# Mutating a minibinder against a Paracoccaceae secreted protein

The target is a secreted protein from Paracoccaceae, or possibly one domain of it: MRIAALIALVASPALGADDRPLSAEAFAALTTGRTITYSSGGIYYGTEQYLPGRRVIWTFGDYCQEGRWDARDDMICFTYEDDEAPSCWIFRRRADGLAAWDDDDPEGEPLVSTYQSRAPMACGPEVGV

The starting binder has 63 residues: MSKEEIIKEIRKEIFKEIKKVFKARRKNLKEADDEETKREIKEIARAKANILFELLRELAELQ

Co-folded model of the target and the binder:
């Protein structure tokens, strides 16, 4: 009995790589070395620079926070120096960037990346002091 | 408390408020039933976020 009929049964597996939450490795590959701006519903939310070693720098415009990220289950969790608890997000790749859902509202409106570059983030004069 | 410590604490509170504005926006949009209410929720969130971003810029100028 040939396996050709079984190949036909597999011929339409869902190609949901873009639909699945990003793994730590996929997230790192898409982000490390980039500075990415996020918006929510067309409103600027913030900008994140992704550094090697899962380090990040976050800003709402003029002041920056240093932090890091780790993976937890299907989430990417960020801890910043001034925050007492991590912020966890479900990230998915889209054709034109990234989308992220807050873990306490995973069916709500996501953050979406609106642009990215390889330039370091511009922070105020007090960053690093 | 030194000036630098006071400014850092104010900055932390402004960051918390920005996060709250966006969380409230998401919650209120999920519960809204009509387009006029949704539009108002979006405009209020935009106005609050813009004010808080302006406060961060002004605070940075004090450094």
């Amino acid at each position: 009995m040939r396996i050709a009929a079984l190949i036909a049964l597999v011929a339409s597996p869902a190609l949901g790589a873009d639909d699945r939450p990003l793994s730590a490795e996929a997230f790192a590959a898409l982000t490390t070395g980039r500075t990415i701006t996020y918006s929510s519903g067309g409103i600027y939310y913030g900008t994140e620079q992704y550094l090697p070693g899962r380090r990040v720098i976050w800003t709402f415009g003029d002041y920056c926070q240093e932090g890091r990220w780790d993976a937890r289950d299907d989430m990417i969790c960020f801890t910043y120096e001034d925050d007492e608890a991590p912020s966890c997000w479900i990230f998915r790749r889209r054709a034109d960037g990234l989308a992220a859902w807050d873990d306490d509202d995973p069916e709500g409106e996501p953050l979406v990346s609106t642009y990215q570059s390889r330039a370091p983030m511009a922070c105020g004069p007090e960053v690093g002091v | 408390m030194s000036k630098e410590e006071i400014i850092k604490e104010i900055r932390k509170e402004i960051f918390k408020e920005i996060k709250k504005v966006f969380k409230a926006r998401r919650k209120n949009l999920k519960e809204a039933d009509d387009e006029e209410t949704k539009r108002e929720i979006k405009e209020i969130a935009r106005a609050k976020a813009n004010i808080l971003f302006e406060l961060l810029r002004e605070l940075a100028e004090l450094q």

The target site combines strand residues, including S40, I43, Y44, Y45 and D102, with loops bearing the aromatic F60 and Y63 and the acidic D62, D82, D83, D104, D105 and E109. All structures and binding effects here are computed, and no binder has been made or assayed.

Each round applies a mutation to the best design so far, the incumbent. The starting binder has no reliably predicted position on the target.

## Round 1: F22V

F22, in binder helix 1, has no assignable contacts. Modelling indicates impaired binding for F22V. The variant cannot be placed reliably either, so contacts offer no explanation, and F22 stays.

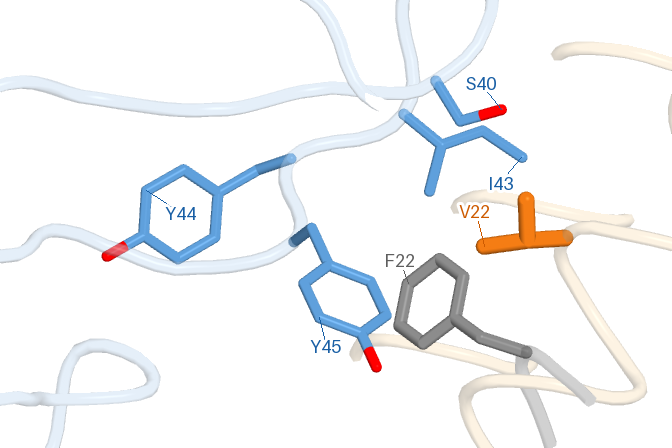
F22V, with the old side chain in gray, the new one in orange, and target S40, I43, Y44 and Y45 in blue. Dashes in these pictures mark polar contacts in a single prediction; the description keeps to bonds found in a majority of the models.

## Round 2: K12H

K12, also in helix 1, likewise has no known partners. K12H has essentially no effect on predicted binding. The placement remains uncertain, and the starting design stands.

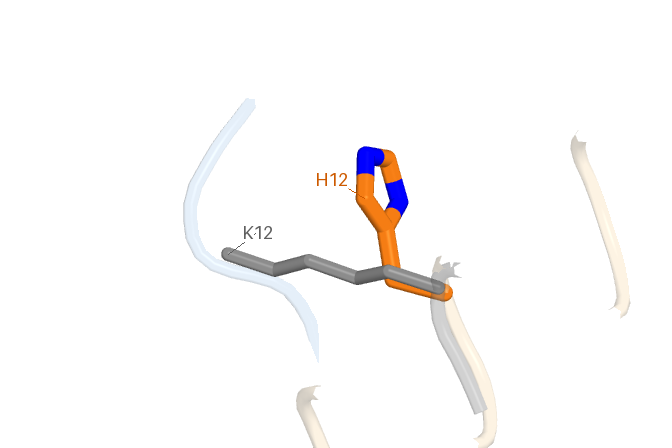
K12H, with the old binder superposed on the new pose and no target residue near enough to draw.

## Round 3: F53Y

F53, in binder helix 2, has no defined contacts. With F53Y in place, the binder is expected to bind better, and it becomes the incumbent. A credible complex emerges, with Y53 resting against target Y44, Y45 and F60 and hydrogen bonding to the backbone of the first two. The added hydroxyl probably anchors the ring to this strand.

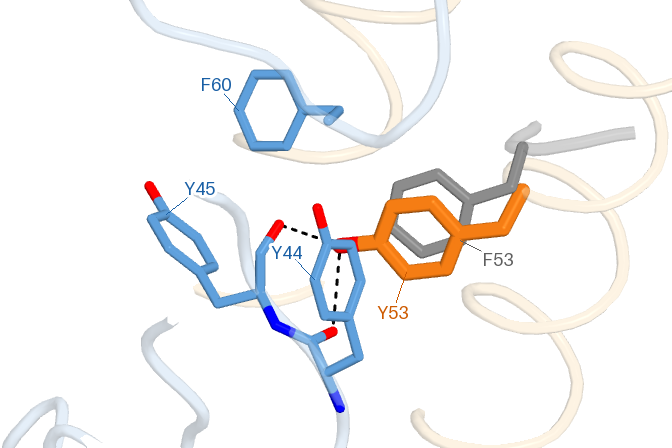
F53Y beside target Y44, Y45 and F60.

## Round 4: L56F

L56, in helix 2, lies against target F60. The model reports impaired binding for L56F, so leucine stays. The complex becomes uncertain, perhaps because an aromatic ring is too bulky here.

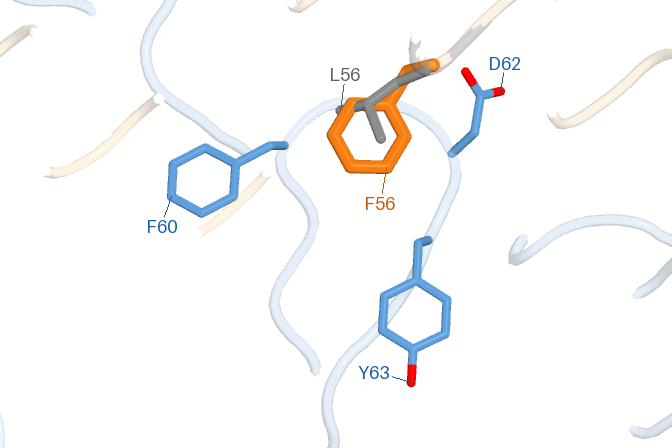
L56F superposed on the earlier pose, near target F60, D62 and Y63.

## Round 5: K23H

K23, in helix 1, forms salt bridges with target D102 and D104. K23H weakens predicted binding and is dropped. No dependable placement remains. Histidine, shorter and mostly neutral, presumably cannot pair with these carboxylates as lysine does.

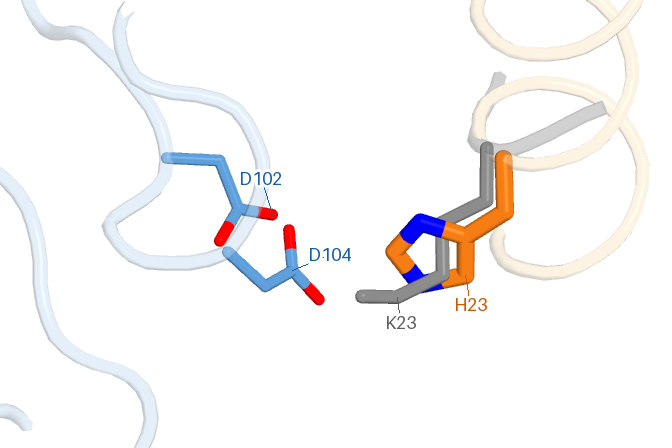
K23H superposed on the earlier pose, near target D102 and D104.

## Round 6: A60K

A60, late in helix 2, touches target D62. With A60K, modelled binding is better, and the mutation joins F53Y in the incumbent. K60 contacts target D62 and Y63, and its backbone hydrogen bonds to Y63. Binder Q63 also engages that tyrosine, while binder L56 switches to it from target F60. A long, positive side chain plausibly helps seat the helix end on this acidic loop.

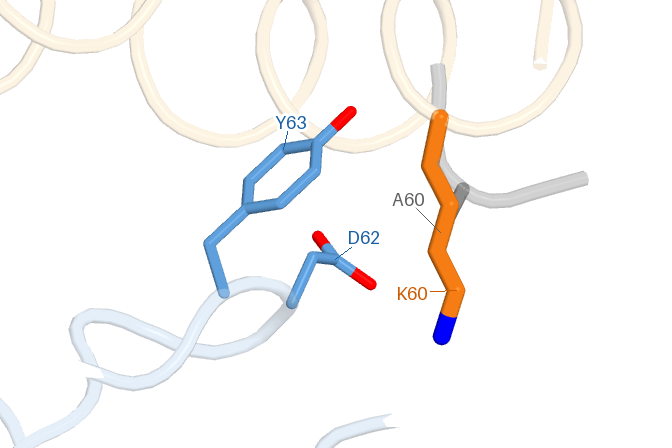
A60K beside target D62 and Y63.

## Round 7: Y53R

Binder Y53 touches target Y44, Y45 and F60, hydrogen bonding to the backbone of the first two. Computed binding is about unaltered for Y53R, and tyrosine stays. R53 bonds to the backbone of all three but packs against only Y44, and binder L56 loses target Y63. Added hydrogen bonding may offset the lost packing.

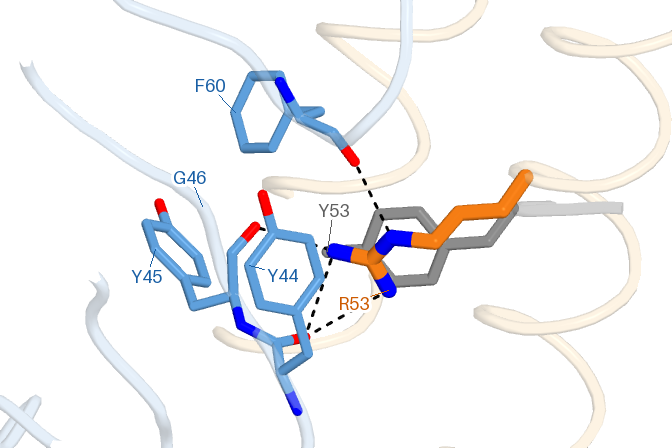
Y53R beside target Y44, Y45, G46 and F60.

## Round 8: F22V

In the present incumbent, F22 nestles against target S40, I43 and Y45. F22V greatly weakens predicted binding and is rejected. The binder loses its defined position, suggesting that valine is too small to cover this patch.

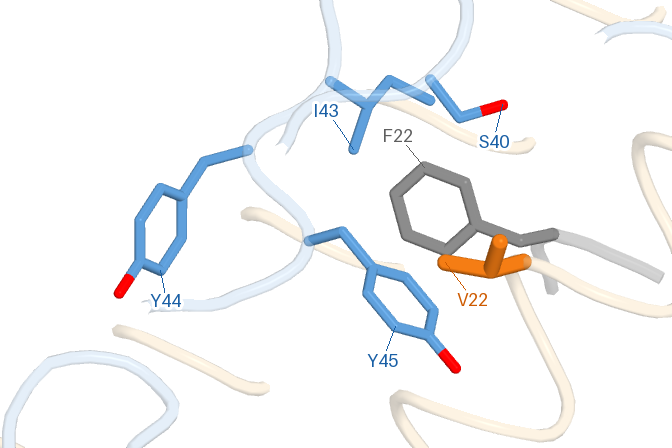
F22V beside target S40, I43, Y44 and Y45.

## Round 9: L56W

Binder L56 now leans on target Y63. With L56W, the binder is expected to bind far worse, so leucine remains. As with phenylalanine, no trustworthy complex results, which points to limited room for large rings.

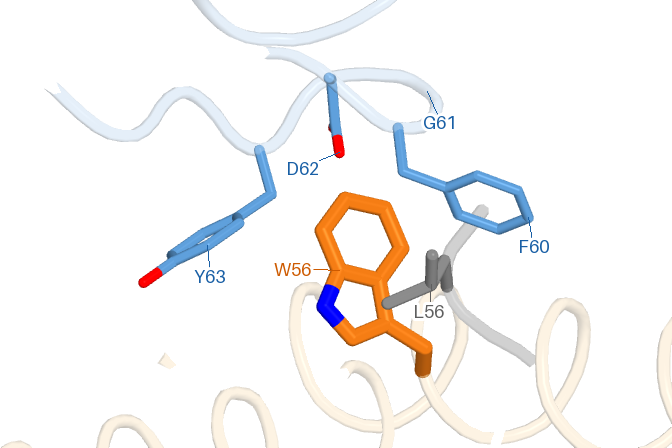
L56W beside target F60, G61, D62 and Y63.

## Round 10: R11E

R11, in helix 1, also lies against target Y63. Modelling gives severely impaired binding for R11E, which is discarded. The variant has no reliable placement. Glutamate may both lose the ring contact and be repelled by the acidic surface.

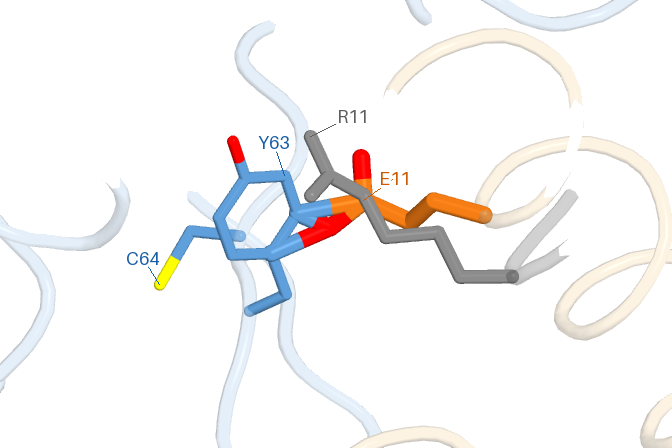
R11E beside target Y63 and C64.

## Round 11: R25Y

R25, in helix 1, makes a salt bridge with target E109. R25Y greatly improves predicted binding, making R25Y/F53Y/A60K the incumbent. Y25 lies against target S40 and E109, and binder L29 now reaches E109 too. Meanwhile, binder Y53 loses its contact with target F60 and its hydrogen bond to target Y45. Broad ring packing seems worth more here than the ion pair.

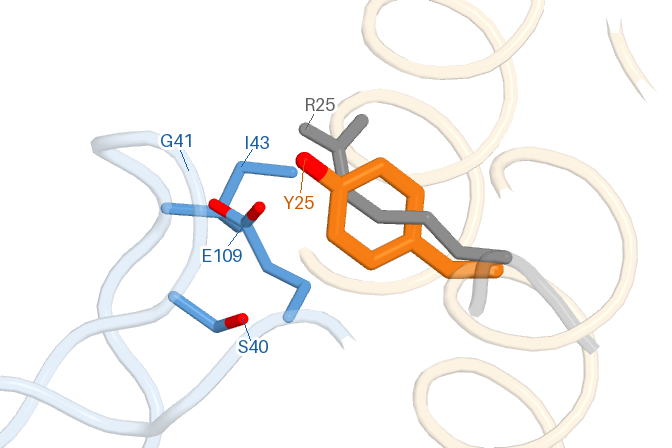
R25Y beside target S40, G41, I43 and E109.

## Round 12: R46L

R46, in helix 2, hydrogen bonds to the backbone of target G42 and touches target I43. With R46L in place, modelled binding is worse, and arginine stays. Leucine preserves the I43 contact but cannot donate the hydrogen bond, the likely cause of the decline.

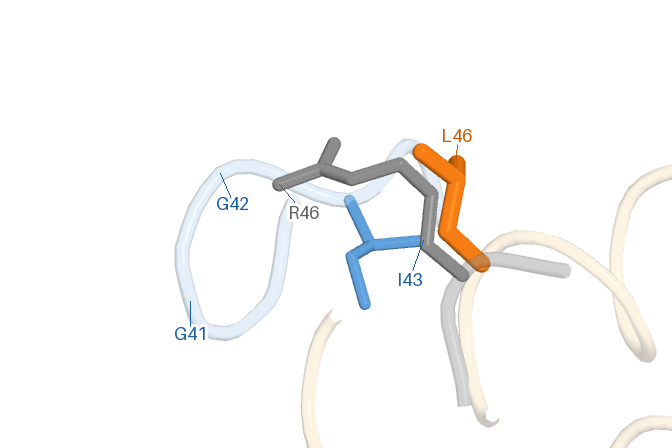
R46L beside target G41, G42 and I43.

## Round 13: K30R

K30, in helix 1, forms a salt bridge with target D105. The model shows roughly unaltered binding for K30R, which is not adopted. R30 keeps the bridge, so either positive residue appears to serve. Binder R11 gains a bridge to target D82, without evident benefit.

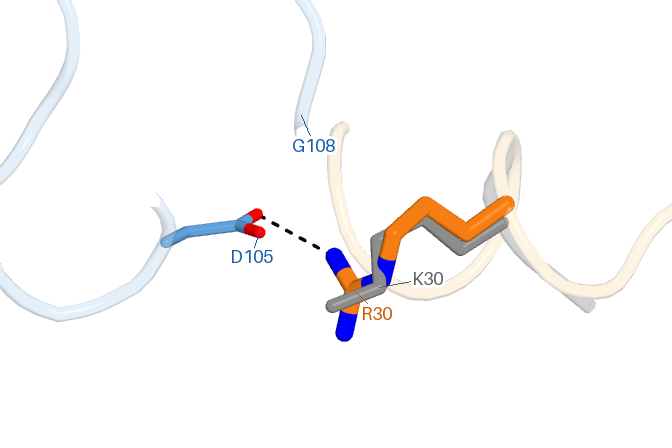
K30R beside target D105 and G108.

## Round 14: K23Y

Binder K23 still bridges target D102 and D104. K23Y is predicted to weaken binding and is set aside. Y23 makes no lasting target contact, probably because a neutral ring offers little to this acidic pair.

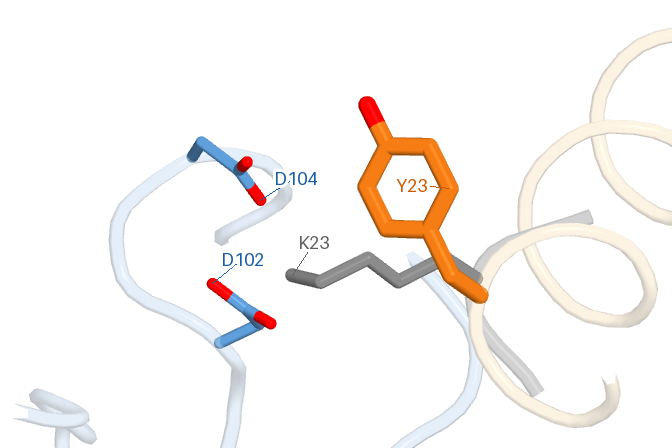
K23Y beside target D102 and D104.

## Round 15: R57Q

R57, in helix 2, only grazes target D62. With R57Q, the binder is expected to bind worse, so arginine stays. Q57 is just as marginal, leaving the result unexplained by contacts, though lost long-range attraction might contribute.

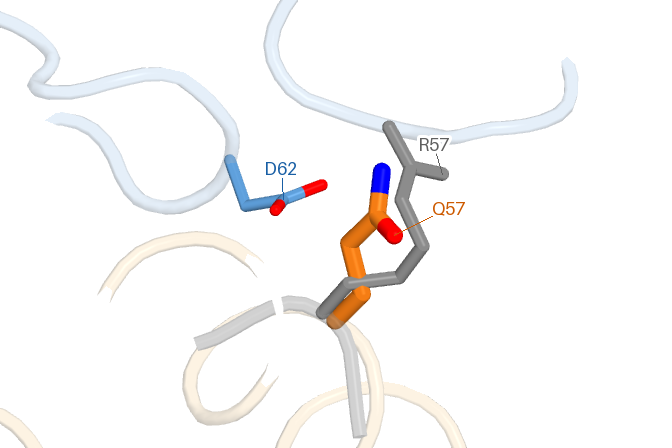
R57Q beside target D62.

## Round 16: K23T

Threonine replaces the binder lysine paired with target D102 and D104. Computed binding is impaired for K23T, and the incumbent stands. T23, short and uncharged, finds no stable partner. Contacts gained elsewhere, binder K42 with target I43 and binder Y53 with target F60, apparently cannot replace the salt bridges.

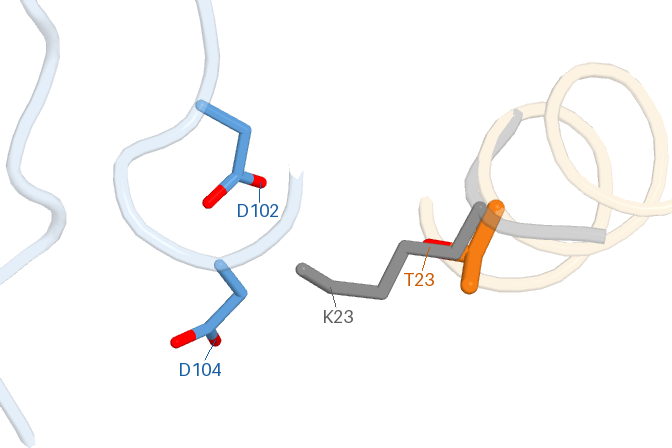
K23T beside target D102 and D104.

## Round 17: K23Q

Glutamine replaces the same lysine opposite target D102 and D104. K23Q weakens predicted binding and is dropped. Although polar and fairly long, Q23 holds no persistent target contact, suggesting that this position needs the charge.

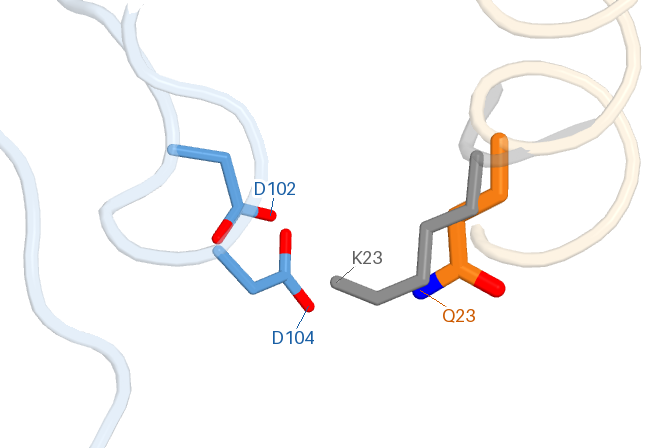
K23Q beside target D102 and D104.

## Round 18: F22V

Binder F22, now a helical turn from Y25, still covers target S40, I43 and Y45. With F22V, modelled binding is far worse, and phenylalanine stays. The complex again becomes uncertain, so the nearby tyrosine seems unable to compensate for the missing ring.

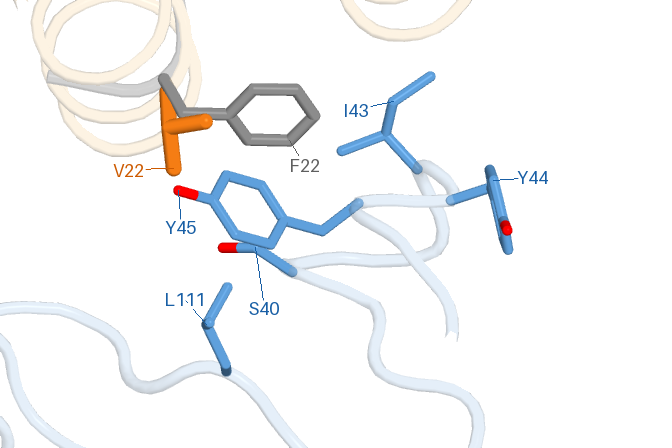
F22V beside target S40, I43, Y44, Y45 and L111.

## Round 19: K19E

K19, in helix 1, lies along target F60 and forms a salt bridge with target D83. Modelling indicates impaired binding for K19E, which is rejected. E19 retains the F60 contact and both touches and hydrogen bonds to target Y45. Losing the bridge and placing like charges near each other probably outweigh those gains.

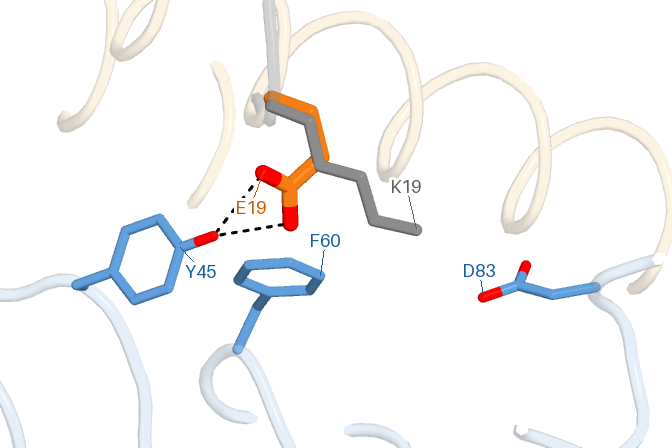
K19E beside target Y45, F60 and D83.

## The final design

The best design is R25Y/F53Y/A60K, which has a confidently modelled interface and is predicted to bind far better than the start: MSKEEIIKEIRKEIFKEIKKVFKAYRKNLKEADDEETKREIKEIARAKANILYELLRELKELQ

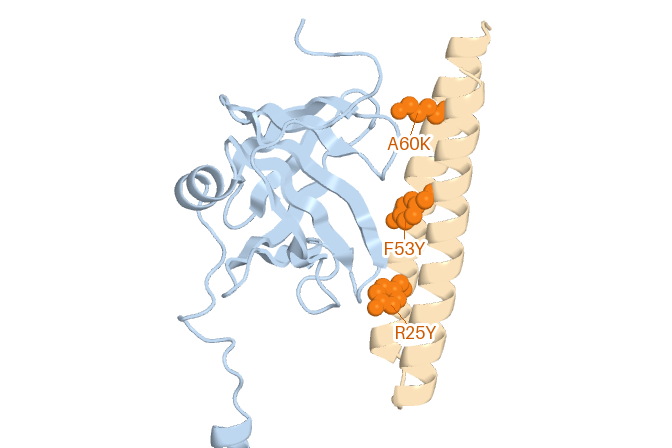
The final complex, with the target pale blue, the binder pale orange and the R25Y/F53Y/A60K side chains as orange spheres.

## What this target wants from a binder

On helix 1, the predictions favor aromatic rings among positive charges. Binder F22 covers target S40, I43 and Y45, while binder Y25 extends the packing to target E109. Binder K19 pairs with target D83, and binder K23 with target D102 and D104. Lysine or arginine at position 30 serves for target D105. Binder K8 and R26 also form salt bridges, although their importance is untested.

On helix 2, the predictions favor side chains that donate hydrogen bonds to the target backbone: arginine at 46, and tyrosine or arginine at 53. Leucine at 56 and lysine at 60 suit the loop around target Y63, and K60 also bridges to target D62 in the final model.

The predictions argue against shrinking binder F22 to valine, putting large rings at 56, reversing the charge at 11 or 19, and removing it at 23, 46 or 57. Positive charge is not favored everywhere on this acidic target, however: at position 25, tyrosine gives far better predicted binding than a salt-bridged arginine.